A tyrosine on a helix of the target, a Rap1a immunity protein domain-containing protein from Sphingomonadales, offers a binder both an aromatic face and a hydrogen-bonding hydroxyl. Around it lie a tryptophan, leucines, glutamines and arginines. The binder here is a nanobody.

Target sequence, possibly a single domain of the protein: MKLKVLIVLAALMGSSNLPASASDTPRFDGKALLQQCDSAEPLIAMSCWSFITGVLEGSLATSAAREEKPIICLPEVYSQRMIRDSVLAWIRLNEQYQPLSSGPLVTQAMRRQFPCNSD

Starting nanobody: QVQLVESGGGLVQAGGSLRLSCVVSGSISGIGIAGWYRQAPGKQRELVAAIFEADITDYVDSVKGRFTISKDNAKKTVYLQMNSLKPEDTADYFCNLLVKGRGEEDVWGQGTQVTVSS

Predicted complex (target, then binder):
């Protein structure tokens, strides 16, 4: 007669010993974005360009996923450089908004530089 | 031709609330981009809150979580709800529009005074 041993694995008592703290992290505002965009260091300048492209692609993907009209309408012929230069020109002219978060700010610059015809 | 009239300022005790209104008059196709600014005595005018097109809002850190900007396009009115007011919020508050569709011209109101007593 074989003895059956039931081994009940007790759940490991895990606790999070470290609180998350990010409240003192400087926000990525328009001034910081411009600083990246004006950098002579290629990898830093690419971060600026990638951020701007990411905001655009995210906006387009969200509108498509929701089956909504896009809020940014690119011309039939465009380049990534033209988009970036247009966005940055608007942000430089509107210095009052540079203390605000870069995501909203880039989105608004794109809406002004690339409006949709139904505006 | 576009004019802005602010209202709703006044004297309030610390911890209190006020709601500012900015009524837009004149021929515009839409409010566009609106902002609230404030100027304390001896200080430069500073942005407090903005409402962008598509109703995207953002705030400076000193007011985030306490102030809420909104707009009503049908009433051509921009609002600033100010909660948990502090003496440091004492200032003249100004509404601003960056007018949609015609030039890049800023339009300013005359301001409304907010005084927060301790």

All structures and outcomes described here are computed, not measured. Numbering runs sequentially along each chain, without an antibody scheme.

At the start, the nanobody's Ile33, Leu47, Ala50 and Phe52 gather around that tyrosine, Tyr97, while its Glu53 and Asp58 pair with target arginines. Each step alters the working design, the best so far, and is discarded unless it improves on it. Substitutions always refer to the nanobody.

The first step makes D58E and K100L. Asp58, in CDR2, forms a salt bridge with the target's Arg27, rests on its Leu100 and hydrogen-bonds to its Ser101; Lys100, in CDR3, grazes the target's Arg112. The predicted effect is stronger binding, and both substitutions are kept. Glu58 preserves the Ser101 bonds and packs against that serine, though the salt bridge is absent from this model. The new leucine packs on Arg112. Removing a positive charge beside an arginine plausibly helps, but neither change is tested alone.

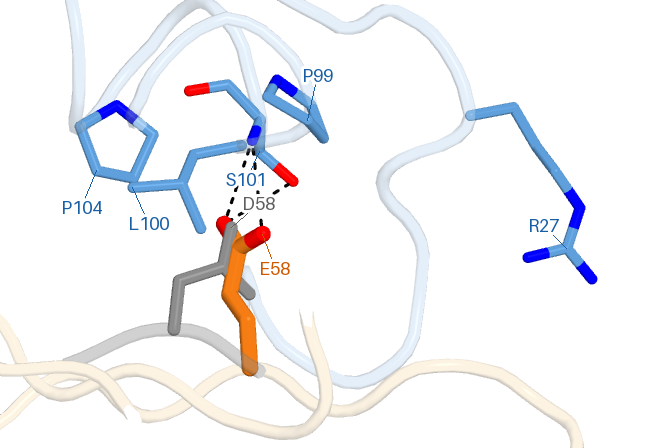
D58E, with the old side chain gray, the new one orange and target residues, including Arg27, Leu100 and Ser101, blue. Dashes in these pictures mark polar contacts in a single prediction; the discussion ignores those that don't recur across predictions.

Next come G30S, L98N and R102G. Gly30 and Arg102 have no steady partner, and Leu98 lies against the target's Arg112. Binding is predicted to get better, and all three enter the working design. Asn98 packs on the target's Trp90 and Tyr97 and hydrogen-bonds to its Gln108, while Ser30 brushes its Arg111 and Gly102 stays free. An amide may suit this mixed aromatic and polar patch because it can both pack and bond.

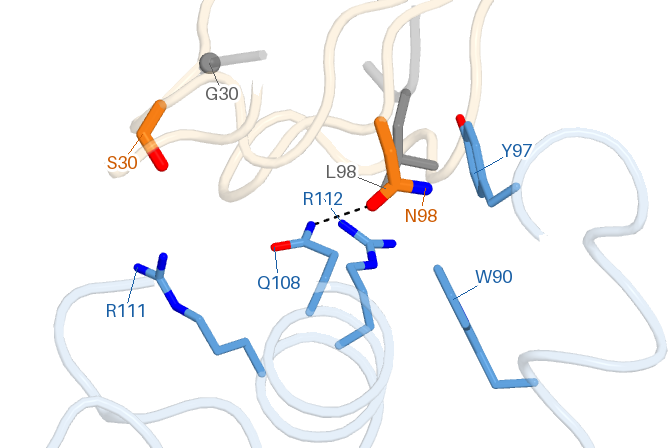
L98N and G30S beside the target's Trp90, Tyr97, Gln108, Arg111 and Arg112.

N96W and L100S replace an asparagine that hydrogen-bonds to and packs on the target's Tyr97, and a leucine lying against its Arg111 and Arg112. Given these, the nanobody is expected to bind far worse. The pose shifts: Trp96 touches Tyr97 without the hydrogen bond, Ser100 bonds to Arg112 through its backbone, and Asn98 loses the target's Trp90 and Gln108. The indole may be too bulky for the asparagine's place.

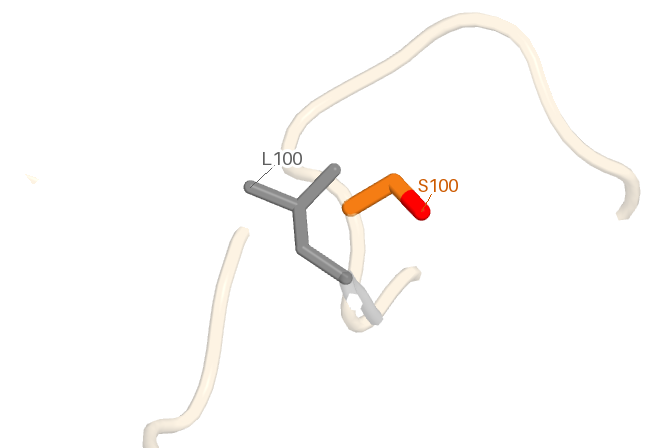
L100S, with the old binder laid onto the new pose and no target residue near enough to draw.

A54D, D55G and G101A involve peripheral positions: Ala54 and Asp55 have no steady contact, and Gly101 only skims the target's Asp119. The expected effect is stronger binding, and the three are carried forward. None of the new residues touches the target steadily, so their contacts do not explain the gain, which may reflect loop shape. Elsewhere, the backbone of the nanobody's Ile33 gains a hydrogen bond to the target's Tyr97, and Glu53 regains the target's Gln108 and Arg111. Asn98 now bonds to Tyr97 and Arg112, and Ser30 to Arg112.

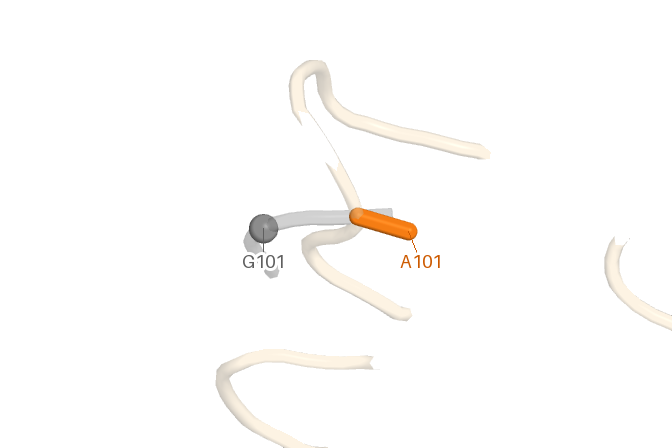
G101A, with the old binder overlaid on the new pose and no target residue within drawing range.

The following step combines S30G, G32M and N98S. Ser30 and Asn98 hydrogen-bond to the target's Arg112, Asn98 also holds its Tyr97, and Gly32 barely reaches its Gln108 and Arg112. Predicted binding gets much worse. Met32 packs on Gln108 and Arg112, and Ser98 stays with Tyr97, but neither Gly30 nor Ser98 bonds to the arginine. The added packing apparently cannot repay the lost polar contacts.

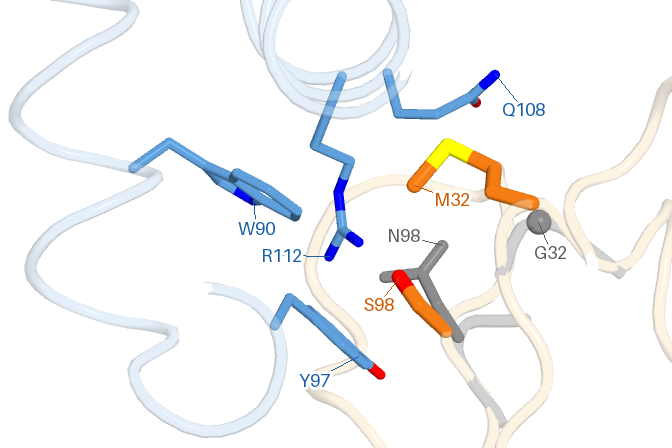
N98S and G32M near the target's Trp90, Tyr97, Gln108 and Arg112, with the old binder laid onto the new pose.

E58Y and N98I alter two separate patches. Glu58 bonds to the target's Ser101 and, in the working design, pairs with its Arg27; Asn98 links its Tyr97 and Arg112. So changed, the nanobody is predicted to bind far worse. No reliable arrangement of the complex emerges, so new contacts cannot be described. Giving up a carboxylate and an amide together may leave too little to orient the binder.

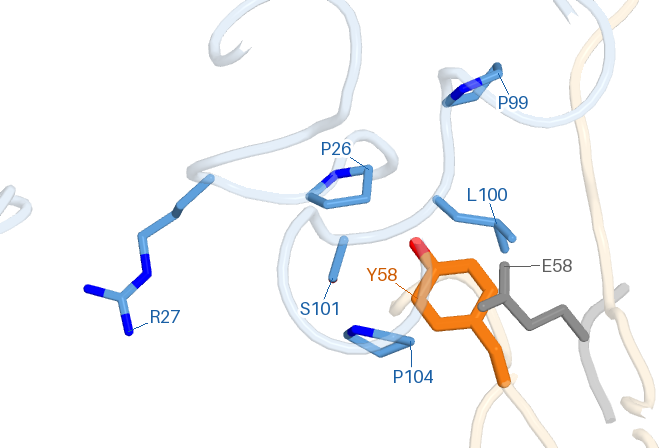
E58Y with the target's Arg27, Leu100, Ser101 and Pro104.

F52W, N98S and L100F come next. Phe52 rests on the target's Leu100 and Pro104, Asn98 bonds to its Tyr97 and Arg112, and the nanobody's Leu100 now only grazes Arg112. The computed result is much weaker binding. Trp52 extends to the target's Leu105 and Gln108, but Ser98 scarcely meets Tyr97 and Phe100 adds nothing. The nanobody's Ile33 and Glu53 lose their hydrogen bonds, suggesting that broader coverage is no replacement for a precise fit.

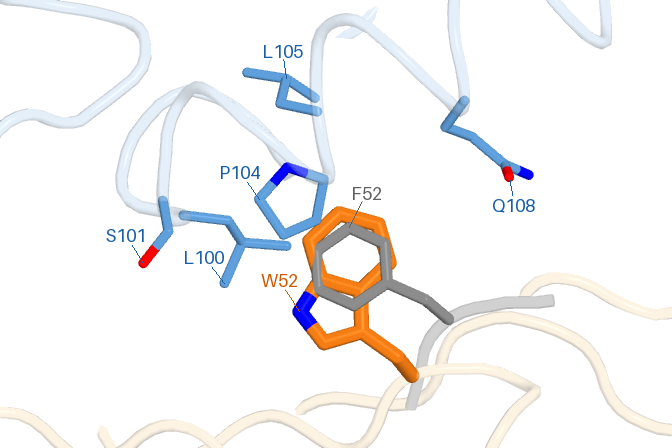
F52W against the target's Leu100, Pro104, Leu105 and Gln108.

G32F, N98L and L100K all border the target's Arg112, which Gly32 and the nanobody's Leu100 touch lightly and Asn98 hydrogen-bonds. Here modelled binding gets far worse. Phe32 packs on the arginine, Leu98 settles on the target's Trp90 and Tyr97, and Lys100 finds no steady partner. Leucine has no side-chain group to bond with Arg112, and the lysine may be repelled by it.

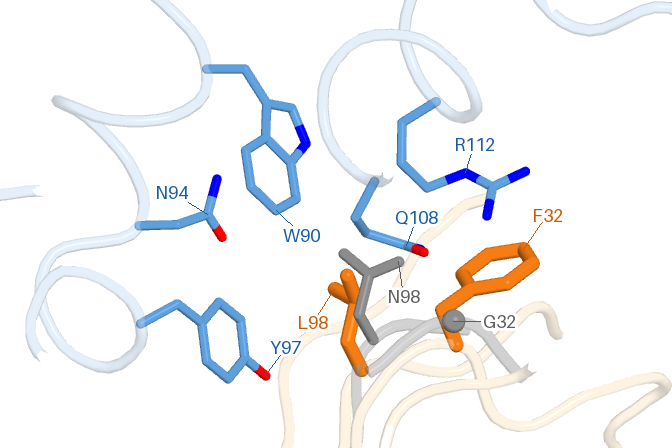
N98L and G32F beside the target's Trp90, Tyr97, Gln108 and Arg112.

S30G, N98L and L100G replace the serine and asparagine bonded to the target's Arg112, along with the leucine that brushes it. With these, the nanobody is expected to bind worse. Leu98 packs widely, on the target's Trp90, Tyr97, Gln108 and Arg112, and the backbones of Val99 and Gly100 bond to the arginine. These gains seem not to offset the missing side-chain bonds, or the loss of the bond between the nanobody's Glu104 and Trp90.

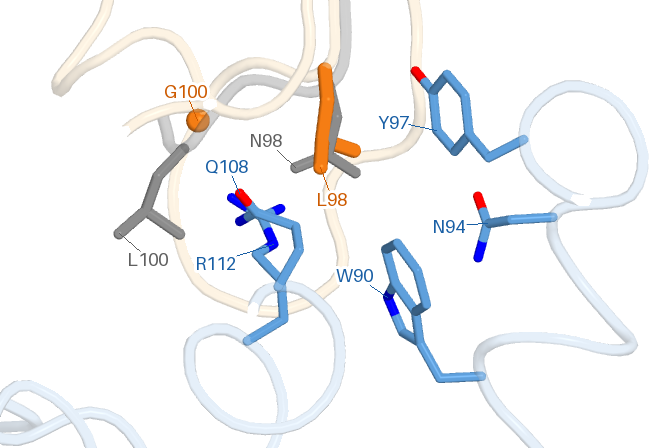
N98L and L100G near the target's Trp90, Tyr97, Gln108 and Arg112.

N96P and V99D act within CDR3, where Asn96 holds the target's Tyr97 and Val99 just reaches its Arg112. The predicted effect is far weaker binding. Asp99 looks well placed, packing on the target's Trp90 and Tyr97, bonding to its Gln108 and forming a salt bridge with Arg112. Pro96, however, makes no steady contact, and Asn98 loses the arginine. Proline may distort the loop, obscuring any benefit of the aspartate.

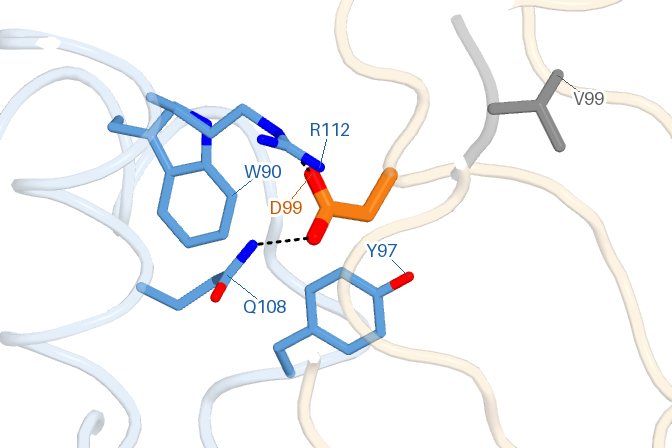
V99D with the target's Trp90, Tyr97, Gln108 and Arg112, the old binder overlaid on the new pose.

In F52G, Y59R and E104K, Phe52 covers the target's Leu100 and Pro104, Tyr59 skims its Arg27, and Glu104 hydrogen-bonds to its Trp90 while lying against Arg112. Binding is computed to get much worse. Gly52 and Lys104 have no steady contacts, and Arg59 barely meets Arg27. The step removes a hydrophobic cover and brings positive charges toward arginines, either of which could be costly.

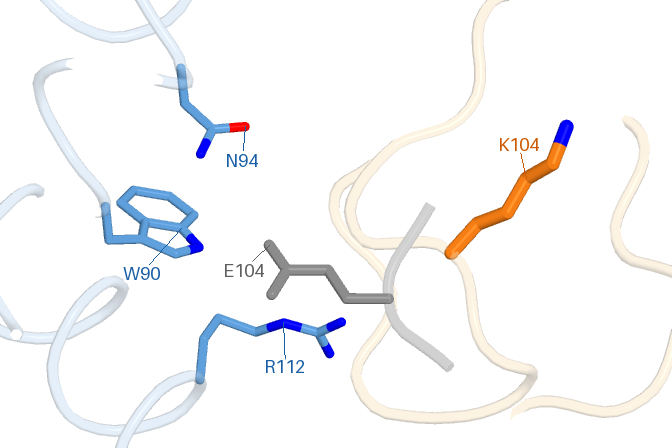
E104K near the target's Trp90, Asn94 and Arg112.

I31R, E53D and N98G follow. Ile31 grazes the target's Arg112, Glu53 bonds to its Gln108 and pairs with its Arg111, and Asn98 bridges its Tyr97 and Arg112. Given these substitutions, the nanobody is predicted to bind far worse. Asp53 keeps both polar interactions, though not the packing on Arg111, while Arg31 has no steady partner and Gly98 hardly touches Tyr97. The vacated asparagine site is a plausible cause.

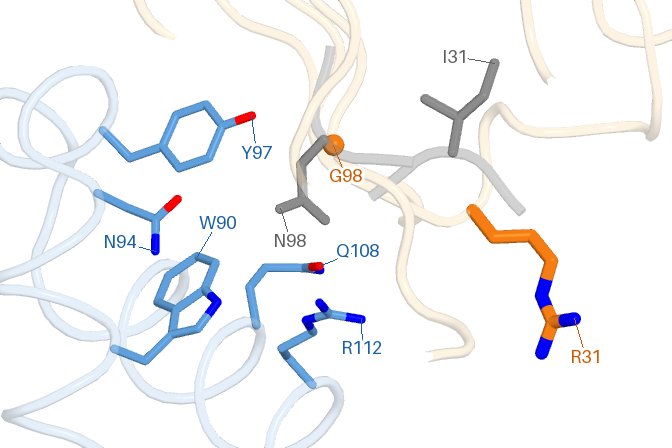
N98G and I31R beside the target's Trp90, Tyr97, Gln108 and Arg112.

Another step joins I56V, Y59S and N98L. Ile56 packs on the target's Pro104, Tyr59 brushes its Arg27, and Asn98 bonds to its Tyr97 and Arg112. The modelled effect is weaker binding. The shorter Val56 barely reaches Pro104, Ser59 remains marginal, and Leu98 packs on the target's Trp90 and Tyr97 without hydrogen bonds. Thinner packing and lost bonds may both contribute.

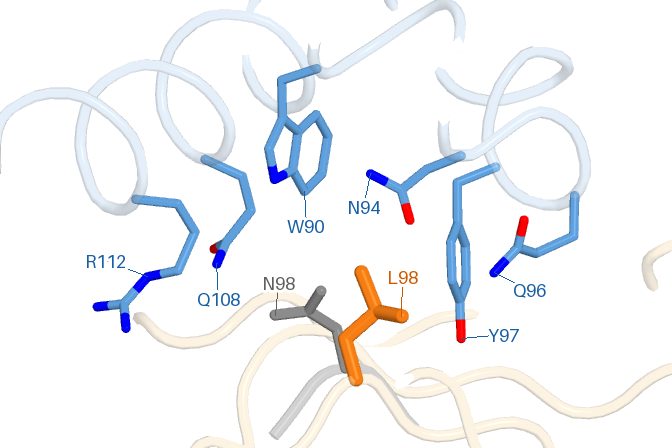
N98L among the target's Trp90, Gln96, Tyr97 and Arg112.

G55D and N98L restore two starting residues, replacing a glycine with no steady contact and the asparagine bonded to the target's Tyr97 and Arg112. Predicted binding gets worse. Asp55 stays clear of the target. Leu98 packs on the target's Trp90 and Tyr97 and keeps the backbone bond, but its Arg112 bond is gone, as is the bond from the nanobody's Ile33 to Tyr97. This points toward the amide, although position 55 could act through loop shape.

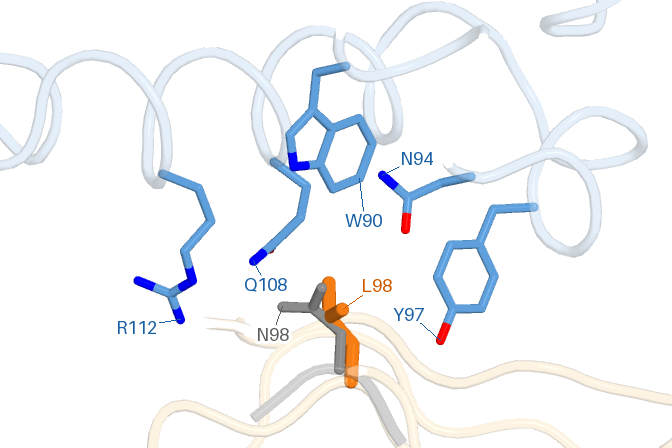
N98L with the target's Trp90, Asn94, Tyr97 and Arg112.

E58H and L100Y replace the glutamate that ties together the target's Arg27 and Ser101, and the leucine at the edge of its Arg112. Thus altered, the nanobody is predicted to bind worse. His58 packs on the target's Arg27 and Leu100 but makes neither the salt bridge nor the Ser101 bonds, and Tyr100 lies against Arg112. A ring seems a poor stand-in for the carboxylate.

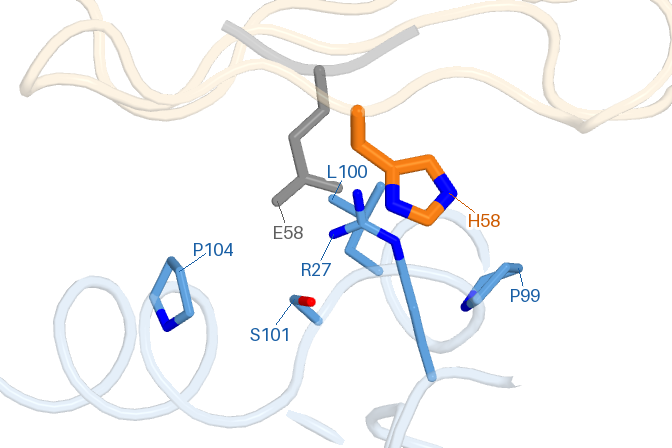
E58H beside the target's Arg27, Leu100 and Ser101.

With E53Q, I56L and E104N, the outgoing residues are Glu53, engaged with the target's Gln108 and Arg111; Ile56, on its Pro104; and Glu104, on its Trp90 and Arg112. The expected effect is far weaker binding. Gln53 offers Arg111 only a hydrogen bond, Leu56 still packs on Pro104, and Asn104 loses steady contact. Neutralizing two acids facing an arginine-rich surface is the likeliest explanation.

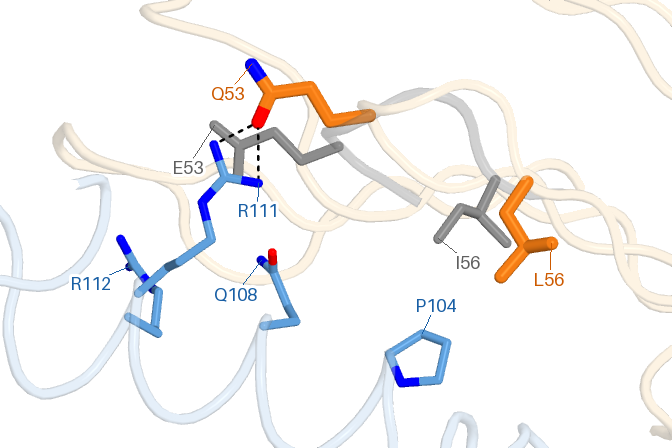
E53Q and I56L near the target's Pro104, Gln108, Arg111 and Arg112.

A50M, F52L and I56M rework the hydrophobic face of CDR2, where Ala50 and Phe52 touch the target's Leu100, and Phe52 and Ile56 its Pro104. Modelled binding gets much worse. Met50 reaches the target's Tyr97 as well, Leu52 trades Pro104 for its Gln108, and Met56 stays on Pro104. The nanobody's Ile33 and Leu47 both lose the target's Leu100, perhaps crowded out by Met50. Shape appears to matter even among nonpolar residues.

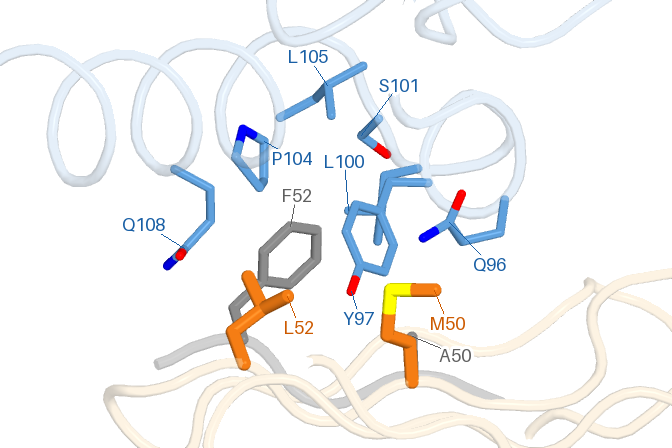
F52L and A50M against the target's Tyr97, Leu100, Pro104 and Gln108.

The best design overall comes from the fourth step and carries G30S, A54D, D55G, D58E, L98N, K100L, G101A and R102G. It is predicted to bind far better than the starting nanobody, with a confidently modelled interface.

Final nanobody: QVQLVESGGGLVQAGGSLRLSCVVSGSISSIGIAGWYRQAPGKQRELVAAIFEDGITEYVDSVKGRFTISKDNAKKTVYLQMNSLKPEDTADYFCNLNVLAGGEEDVWGQGTQVTVSS

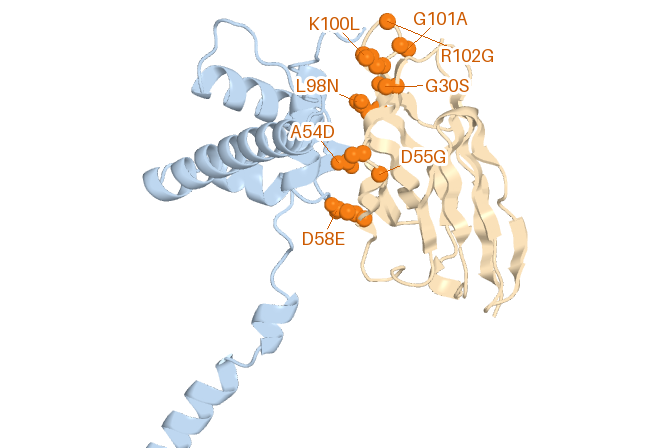
The final complex, with the target pale blue, the binder pale orange and side chains that differ from the start as orange spheres.

The predictions favor a fitted hydrophobic core with polar contacts around it, though substitutions always came in groups and individual roles remain inferences. The target's Leu100 and Pro104 are best covered by the nanobody's Ile33, Leu47, a small Ala50, Phe52 and Ile56. The target's Tyr97 is held by asparagines at nanobody positions 96 and 98 and by the backbone of Ile33, and its Gln96 by the nanobody's Tyr37, Asp106 and Trp108.

The basic rim favors glutamates: binder position 53 for the target's Gln108 and Arg111, position 58 for its Arg27 and Ser101, and position 104 for its Trp90 and Arg112. That last arginine also takes hydrogen bonds from the nanobody's Ser30 and Asn98, with leucine the favored neighbor at binder position 100. The predictions argue against positive charge near the arginines, rings at position 58, bulk at position 32, reshaping the core, and giving up either asparagine or an interface glutamate for extra packing.